Design review of a minibinder against a DUF3806 domain-containing protein

The target is a DUF3806 domain-containing protein from Bacteroidota, and the sequence used may be a single domain of it. The site spans helices, strands and loops, mixing aromatic patches with charged and polar side chains.

Target sequence: MGFFNRKKKQEEEEQPKKSTPEQKETLDEFAQQMSDAAEACADHFKGRYGVLDFSERSLQIVDTILEDASDFYPEMEEAQQQWIVSSVGSYIFEVARRNFGGKYFWFDQRAQPILVTGQPRFEISIVVFDKVAGRLTNGKEDNIPYFFEGYAERVRKAKDGDRATIV

Starting binder, 63 residues: MSSTSTKKISRGGATYSEEDIEIEDEDKANTKLQKFIEKRKKIDEEIEKQKNKNNRIEYFLYP

Computed backbone of the complex, before any changes:
């Protein structure tokens, strides 16, 4: 076990760069919004599909949720489609961020958030919302646990200077 | 050219890709992330209205 409290060691890894106050406040605010949405998602589905405890293993439960929803996703109204993608996607993002760290950025090519893990040593990133939508429309080829395993393995084996985006 | 660093990885029927992309700077990301938050808030408000209308799909989404 490390010393005292694991949280204090996490601060040493994330040396804040001097940045404008608005930039820092917005990134912290977005991460908080993602965390809140992910907690709401976990609360929403607990008791029906199992416990969404932000572990990597819980992504098997997420895959089951999306498999069930895929039966009626094409019939949902646009706001309902967006809600399930946003809610479940936020949970998957927070599984990544809580287990591996990182900061949220914007991915222009797909016009959605991206989580970038490892800065400044490396940049292993994950793009989640499109994958969730793909799981709902393409089915099992967009299996969430396998996709996430790709990201997690890349982070665990990352070397200085590595850069890869898992999509 | 067209050879972006895209690598497709598959096992069984499941697949994902690796891409080599450049991450946008923090200032530009901040602006776009704020717009995303505003969009999510509108979606949440719309879903709350539907919850009050006894939508059948709501029973799946709201146990």
């Amino acid at each position: 076990m490390g010393f005292f409290n694991r949280k204090k060691k996490q601060e040493e890894e994330e040396q804040p760069k001097k940045s404008t106050p608005e930039q820092k406040e917005t990134l912290d605010e977005f991460a908080q919004q993602m965390s809140d949405a992910a907690e709401a998602c976990a609360d929403h589905f607990k008791g029906r599909y199992g416990v969404l405890d932000f572990s990597e293993r819980s992504l098997q439960i997420v895959d089951t949720i999306l498999e069930d929803a895929s039966d009626f996703y094409p019939e949902m109204e646009e706001a309902q489609q967006q809600w399930i993608v946003s809610s479940v996607g936020s949970y998957i993002f927070e599984v990544a961020r809580r287990n591996f760290g990182g900061k949220y950025f914007w991915f222009d090519q797909r016009a959605q958030p991206i989580l970038v893990t490892g800065q400044p040593r490396f940049e292993i990133s994950i793009v989640v919302f499109d994958k969730v939508a793909g799981r709902l429309t393409n089915g099992k080829e967009d299996n969430i646990p396998y996709f996430f395993e790709g990201y997690a393995e890349r982070v665990r084996k990352a070397k200085d200077g590595d850069r890869a985006t898992i999509v | 050219m067209s050879s972006t660093s895209t690598k497709k990885i598959s096992r069984g029927g499941a697949t994902y890709s690796e891409e080599d992309i450049e991450i946008e700077d923090e200032d530009k990301a901040n602006t776009k992330l704020q717009k995303f938050i505003e969009k999510r808030k509108k979606i949440d408000e719309e879903i709350e209205k539907q919850k009050n209308k006894n939508n059948r799909i709501e029973y799946f989404l709201y146990p």

The binder pairs its second strand with the target's C-terminal strand and lays two helices across the surface. Each candidate is made from, and compared with, the best design so far, called the baseline. All structures and changes in binding here are computed predictions, not measurements.

E26D, in the binder's first helix, is predicted to weaken binding. Glu26 rests against the target's Leu27 and Phe105, whereas aspartate makes no lasting contact. The charge is the same, so the missing methylene probably matters for reach. The binder's Ala29 also leaves target Phe105, and new packing by its Ile23 and Asp25 does not compensate.

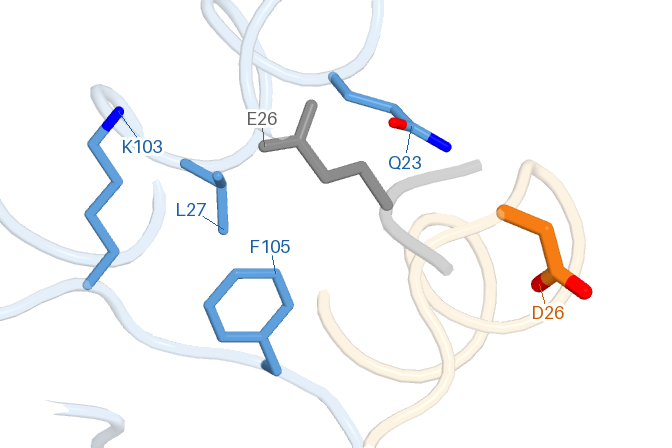
E26D beside target Leu27 and Phe105, with the old side chain gray, the new one orange and target residues blue. Throughout, dashed lines are the polar contacts of just the one model drawn; the text counts only contacts that most of the models share.

With Y16M+I21N+I57L, the binder is expected to grip the target far worse. In the baseline, Tyr16 fits against target Tyr146, Phe147, Gly150 and Ile166, Ile21 against target Phe107 and Thr165, and Ile57 against target Phe72 and Met76. The candidate cannot be placed reliably. Losing a ring and making a hydrophobic contact polar are plausible causes, but neither is isolated.

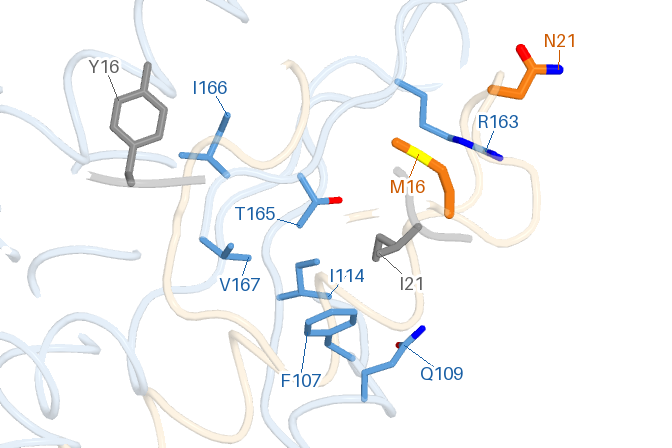
Y16M+I21N laid onto the earlier pose, near target Phe107, Thr165 and Ile166.

L33V+I43P modifies the first helix, and predicted affinity falls. Unlike Leu33, the smaller Val33 misses target Tyr104 and Phe105, though it keeps Phe30 and Pro113 and adds Trp106. Binder position 43 moves from target Gln82 and Trp83 to Ala79 and Gln80. Valine may underfill its site, and proline may distort the helix.

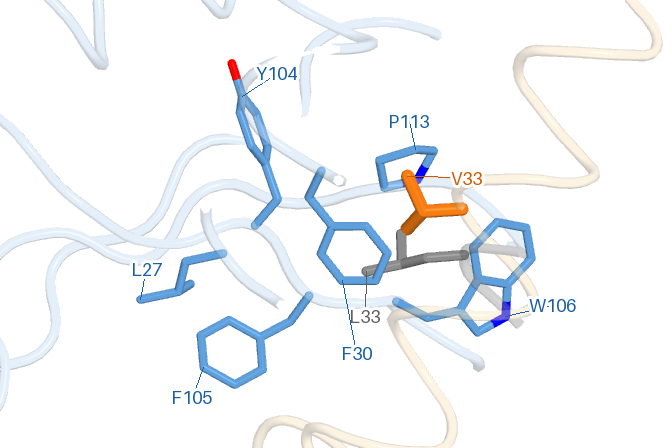
L33V among target Phe30, Tyr104, Phe105, Trp106 and Pro113.

For L61I, the modelled result is a gain in binding over the baseline. In the second helix, Leu61 touches target Met76 and Trp83 and makes a backbone hydrogen bond to target His44. Ile61 instead sits against target Gln80 and Trp83. Its branching may suit this surface better, although the contacts alone do not explain the gain. L61I is carried forward.

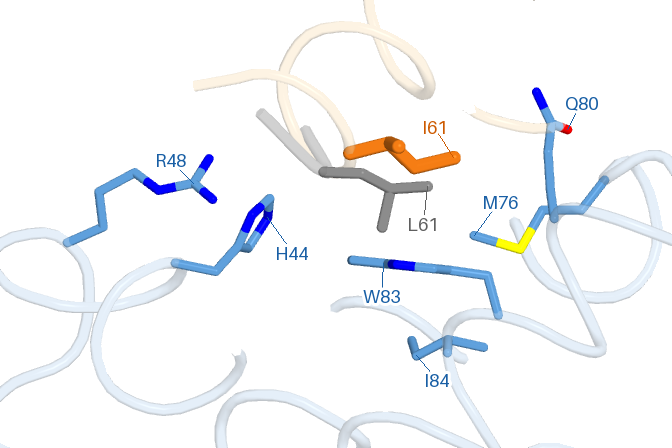
L61I with target His44, Met76, Gln80 and Trp83.

L33F in the binder weakens predicted binding. Phenylalanine keeps leucine's contacts with target Phe30, Tyr104 and Phe105 and reaches Leu27 and Trp106, but gives up Pro113. The binder's Ala29 also comes off target Phe105, suggesting that the bulkier ring nudges the helix out of place. Leu33 stays.

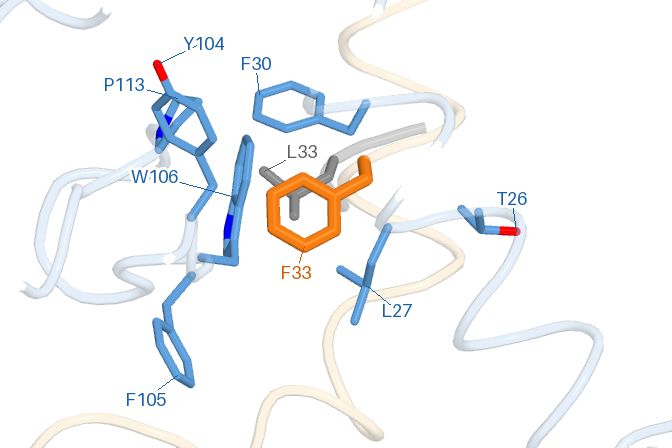
L33F among target Leu27, Phe30, Phe105, Trp106 and Pro113.

With T15S+I47V+Q50M, the binder is predicted to grip far better. Ser15 and Val47 keep their predecessors' contacts. In the loop after the first helix, Gln50's hydrogen bond to target Glu77 gives way to methionine packing along target Glu77, Ala79 and Gln80. The binder's Asn52 and Asn54 gain hydrogen bonds to target Gln80 and Glu75, and its Phe60 reaches target Met76. The loop may be better seated, though no single swap can take the credit. All three enter the baseline.

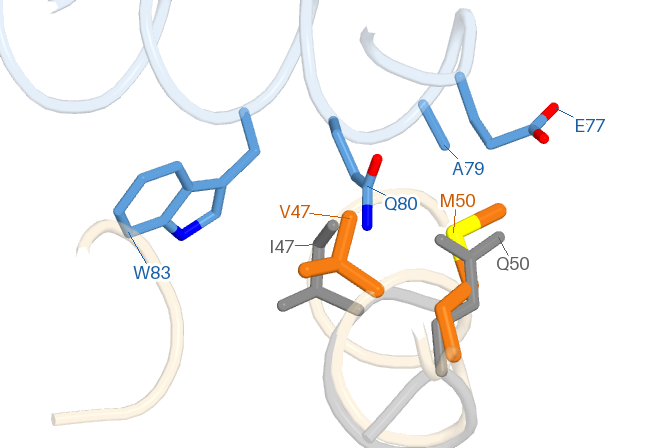
I47V+Q50M against target Glu77, Ala79, Gln80 and Trp83.

When the binder takes R11K+I21V, its computed affinity holds steady. Lys11, in the first strand, lies against target Tyr146 as arginine does and adds a backbone hydrogen bond. Val21 keeps target Phe107 but loses Thr165, while the binder's Ile23 picks up target Phe107 and Ile114. The loop seems to absorb a smaller hydrophobic residue. Neither swap is kept.

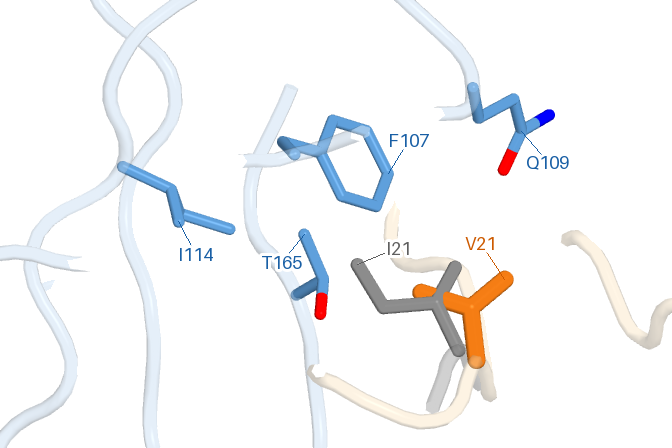
I21V near target Phe107, Ile114 and Thr165.

For D20E, predicted binding is on a par with the baseline. Asp20, in a binder loop, forms a salt bridge with target Arg163, and glutamate finds no stable partner. The bridge therefore appears to contribute little, as is common for charge pairs that compete with water. Asp20 remains.

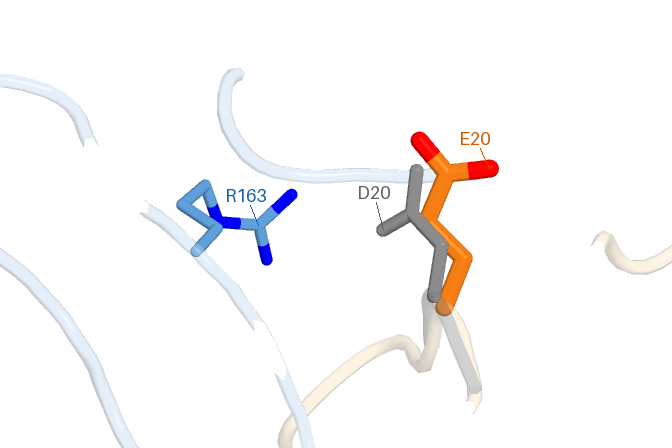
D20E beside target Arg163.

A29E+K39R, both in the first helix, is predicted to weaken binding. Binder position 39 only grazes target Gln82 with either residue. Glu29 keeps alanine's contact with target Phe105 and adds Trp106, but the binder loses salt bridges to target Lys103 and Arg163, and its Leu33 leaves target Tyr104. A larger, charged residue may sit poorly on this aromatic patch, though the swaps are not tested separately.

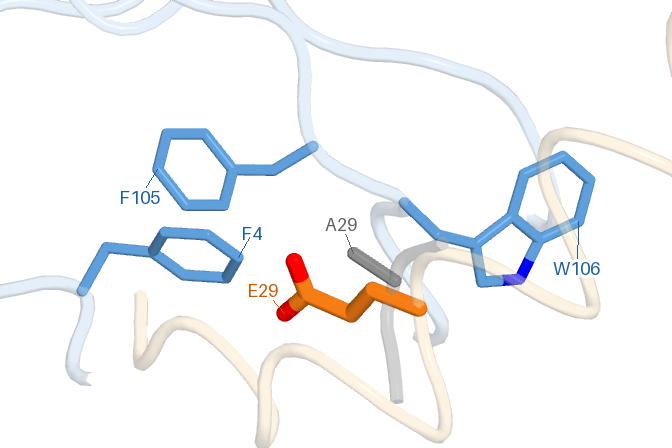
A29E beside target Phe105 and Trp106.

With L33E+R40K+I43R, the modelled grip is far worse. In the baseline helix, Leu33 nestles in the target's aromatic patch, Arg40 hydrogen bonds to target Ser90 and the Gln33 backbone, and Ile43 leans on target Gln82 and Trp83. No dependable pose emerges for the candidate. Charges at two hydrophobic contacts are likely costly, and lysine may not reproduce arginine's hydrogen bonds.

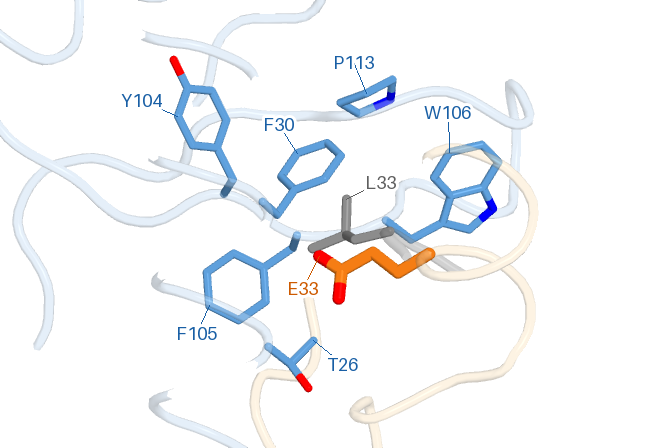
L33E with target Phe30, Tyr104, Phe105 and Trp106.

The binder is modified by E24H+F60W+I61L, and its expected affinity falls. His24 removes a negative charge near target Asp108 but makes no lasting contact. Phe60 fills a pocket formed by target Phe45, Ile65, Ala69, Phe72, Met76, Trp83 and Ile84, of which tryptophan retains only Ala69, Phe72 and Ile84. Leu61 trades target Met76, Gln80 and Trp83 for His44. Poorer seating of the second helix probably outweighs any relief of repulsion.

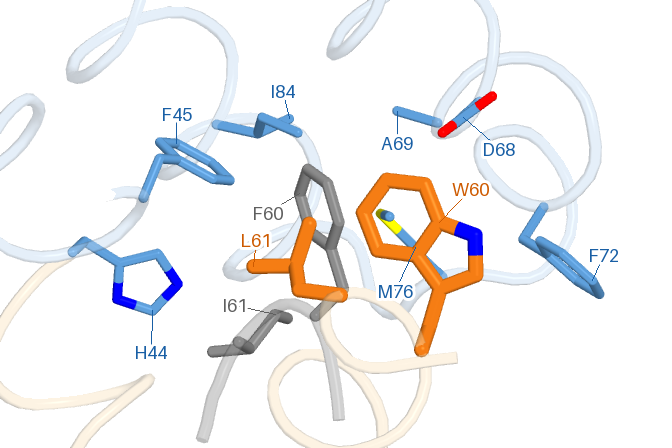
F60W+I61L with target His44, Ala69, Phe72, Met76 and Ile84.

For S15T, the prediction is parity with the baseline. Either residue hydrogen bonds to target Lys131 and Glu141 in the same way, through backbone interactions, which may explain why an extra methyl group makes little difference. This suggests that the earlier large gain comes from binder position 47, 50 or both. Ser15 stays.

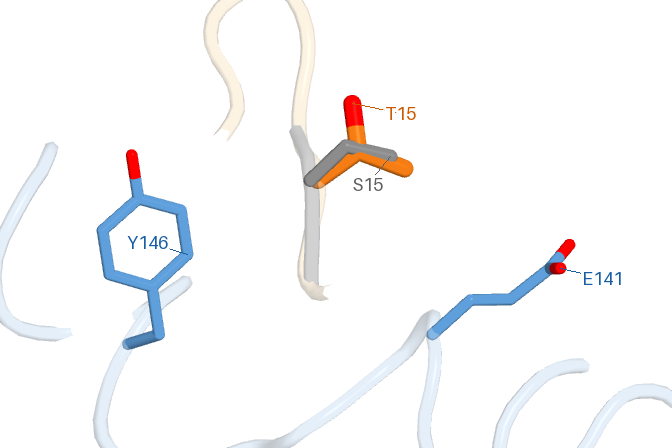
S15T near target Glu141 and Tyr146.

E18R, in the binder's second strand, greatly weakens predicted binding. Glu18 forms a salt bridge with target Arg154 and lies against target Ile166, while Arg18 holds on to nothing. The pose shifts, with the binder's Arg11 and Ala14 leaving target Tyr146 and its Ser15 losing target Lys131. Turning attraction into repulsion likely unsettles the whole strand region.

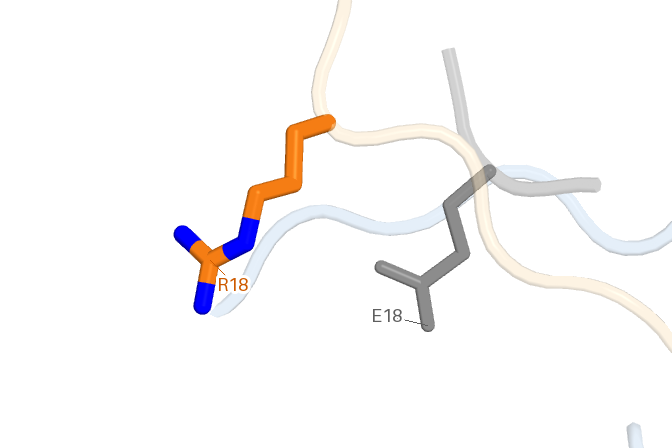
E18R, with the old binder laid onto the new pose.

With S15T+V47I+I61L, the binder is expected to grip far worse. All three positions keep their target partners, yet the binder's Asn52 and Asn54 lose their hydrogen bonds and its Phe60 loses target Met76. Since S15T alone is neutral, side-chain shape at 47 and 61 is the likelier cause, perhaps through the loop between them. Met50 is still present, so it apparently cannot maintain that arrangement alone.

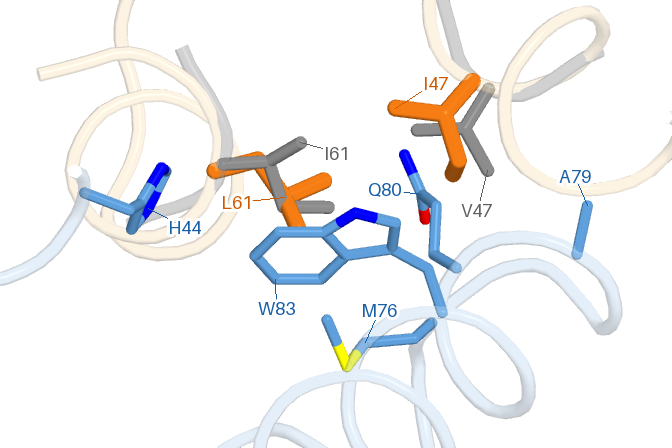
V47I+I61L against target Met76, Ala79, Gln80 and Trp83.

Under Y16H+K39F+F60W, computed affinity falls sharply. The smaller, more polar His16 keeps target Phe147 and Ile166 but loses Tyr146 and Gly150. Phe39 finds target Phe4, where lysine only brushes Gln82. Trp60 adds hydrogen bonds to target Arg48 and Tyr49 but loses Phe72 and Trp83. The new contacts seem a poor exchange for aromatic packing at two sites, though the blame cannot be apportioned.

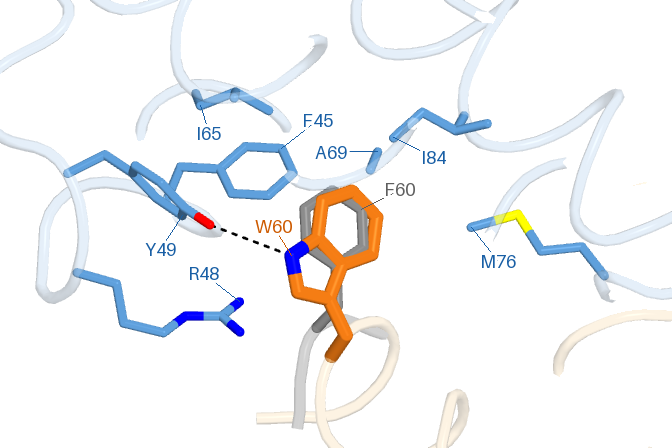
F60W among target Phe45, Arg48, Tyr49, Met76 and Ile84.

For A14L+E19I, the result is a predicted gain in binding. Both lie in the second strand. Leu14 extends alanine's contact with target Tyr146 to Asn143. Ile19 gives up glutamate's salt bridge to target Arg110, keeps the backbone pairing with target Thr165, and packs against that residue as well as Val167. Added nonpolar contact and isoleucine's preference for strands may both help. The pair joins the baseline.

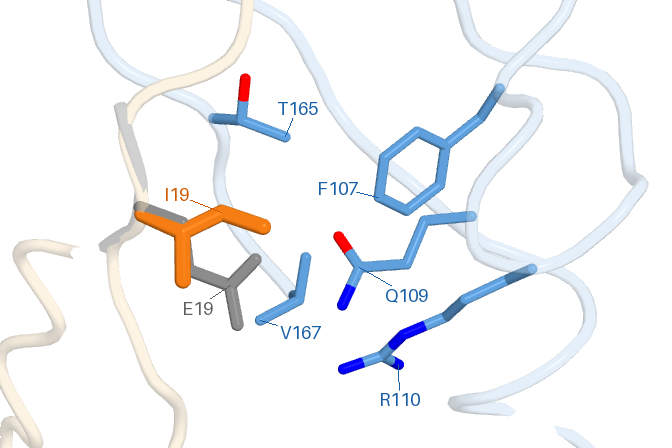
E19I near target Arg110, Thr165 and Val167.

N52M, in the loop between the binder's helices, is predicted to weaken binding. Asn52 hydrogen bonds to target Gln80, whereas methionine lacks the amide and makes no persistent contact. Hydrogen bonds from the binder's Asn54 to target Glu75 and from its Tyr62 to target Gln80 also disappear, suggesting that Asn52 helps organize a polar network.

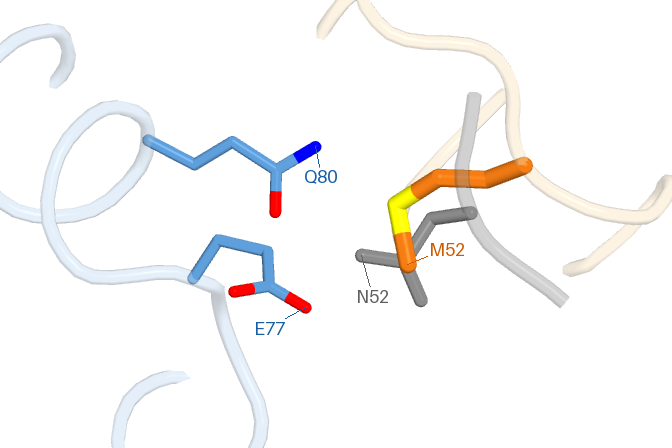
N52M beside target Glu77 and Gln80.

With L33F+F36M+Y62F, the modelled grip is worse. Phe33 adds target Leu27, but the binder's Ala29 again comes off target Phe105. Met36 keeps target Phe30, Trp106 and Pro113 while losing Phe129. Phe62, lacking tyrosine's hydroxyl, loses the hydrogen bond to target Gln80 and only skims His44. L33F is unfavorable alone in an earlier baseline, so the cost of the other swaps is uncertain. None is kept.

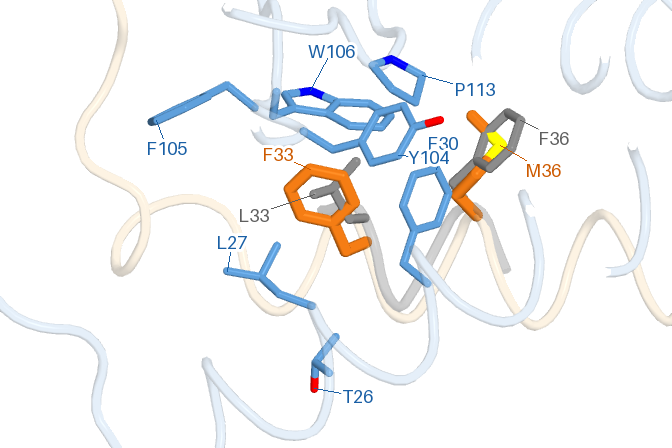
L33F+F36M among target Leu27, Phe30, Phe105, Trp106 and Pro113.

The best design overall carries A14L+T15S+E19I+I47V+Q50M+L61I. It is predicted to bind far better than the starting binder, and its interface is modelled with confidence.

Final sequence: MSSTSTKKISRGGLSYSEIDIEIEDEDKANTKLQKFIEKRKKIDEEVEKMKNKNNRIEYFIYP

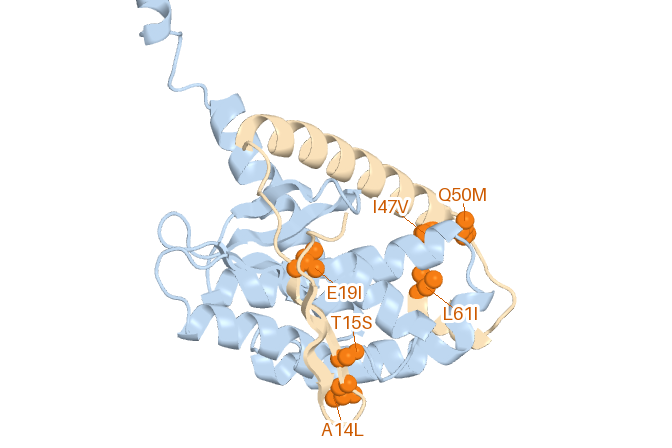
The final complex, with the target pale blue, the binder pale orange and side chains that differ from the start as orange spheres.

Along the binder's pairing strand, the predictions favor tyrosine at 16, an acidic residue at 18 facing target Arg154, and the hydrophobic pair Leu14 and Ile19. Reversing the charge at 18 is the clearest single swap to avoid. Binder positions 11, 15, 20 and 21 tolerate the conservative swaps tried.

In the first helix, the predictions favor glutamate's reach at 26 and leucine at 33, where phenylalanine does worse in the target's aromatic patch. The binder's Ala29, Phe36, Arg40 and Ile43 are worth keeping, and charges or proline at the helix's hydrophobic contacts are best avoided, though this evidence, like that for Tyr16, comes from combined swaps.

Around target Gln80 and Trp83, the predictions favor a binder with Val47 and Met50 together, a hydrogen-bonding asparagine at 52, and isoleucine over leucine at 61. Phenylalanine at 60 fills the neighboring hydrophobic pocket, and both candidates that include tryptophan there fare worse. Across these patches, the shape of a hydrophobic side chain appears to matter more than added bulk.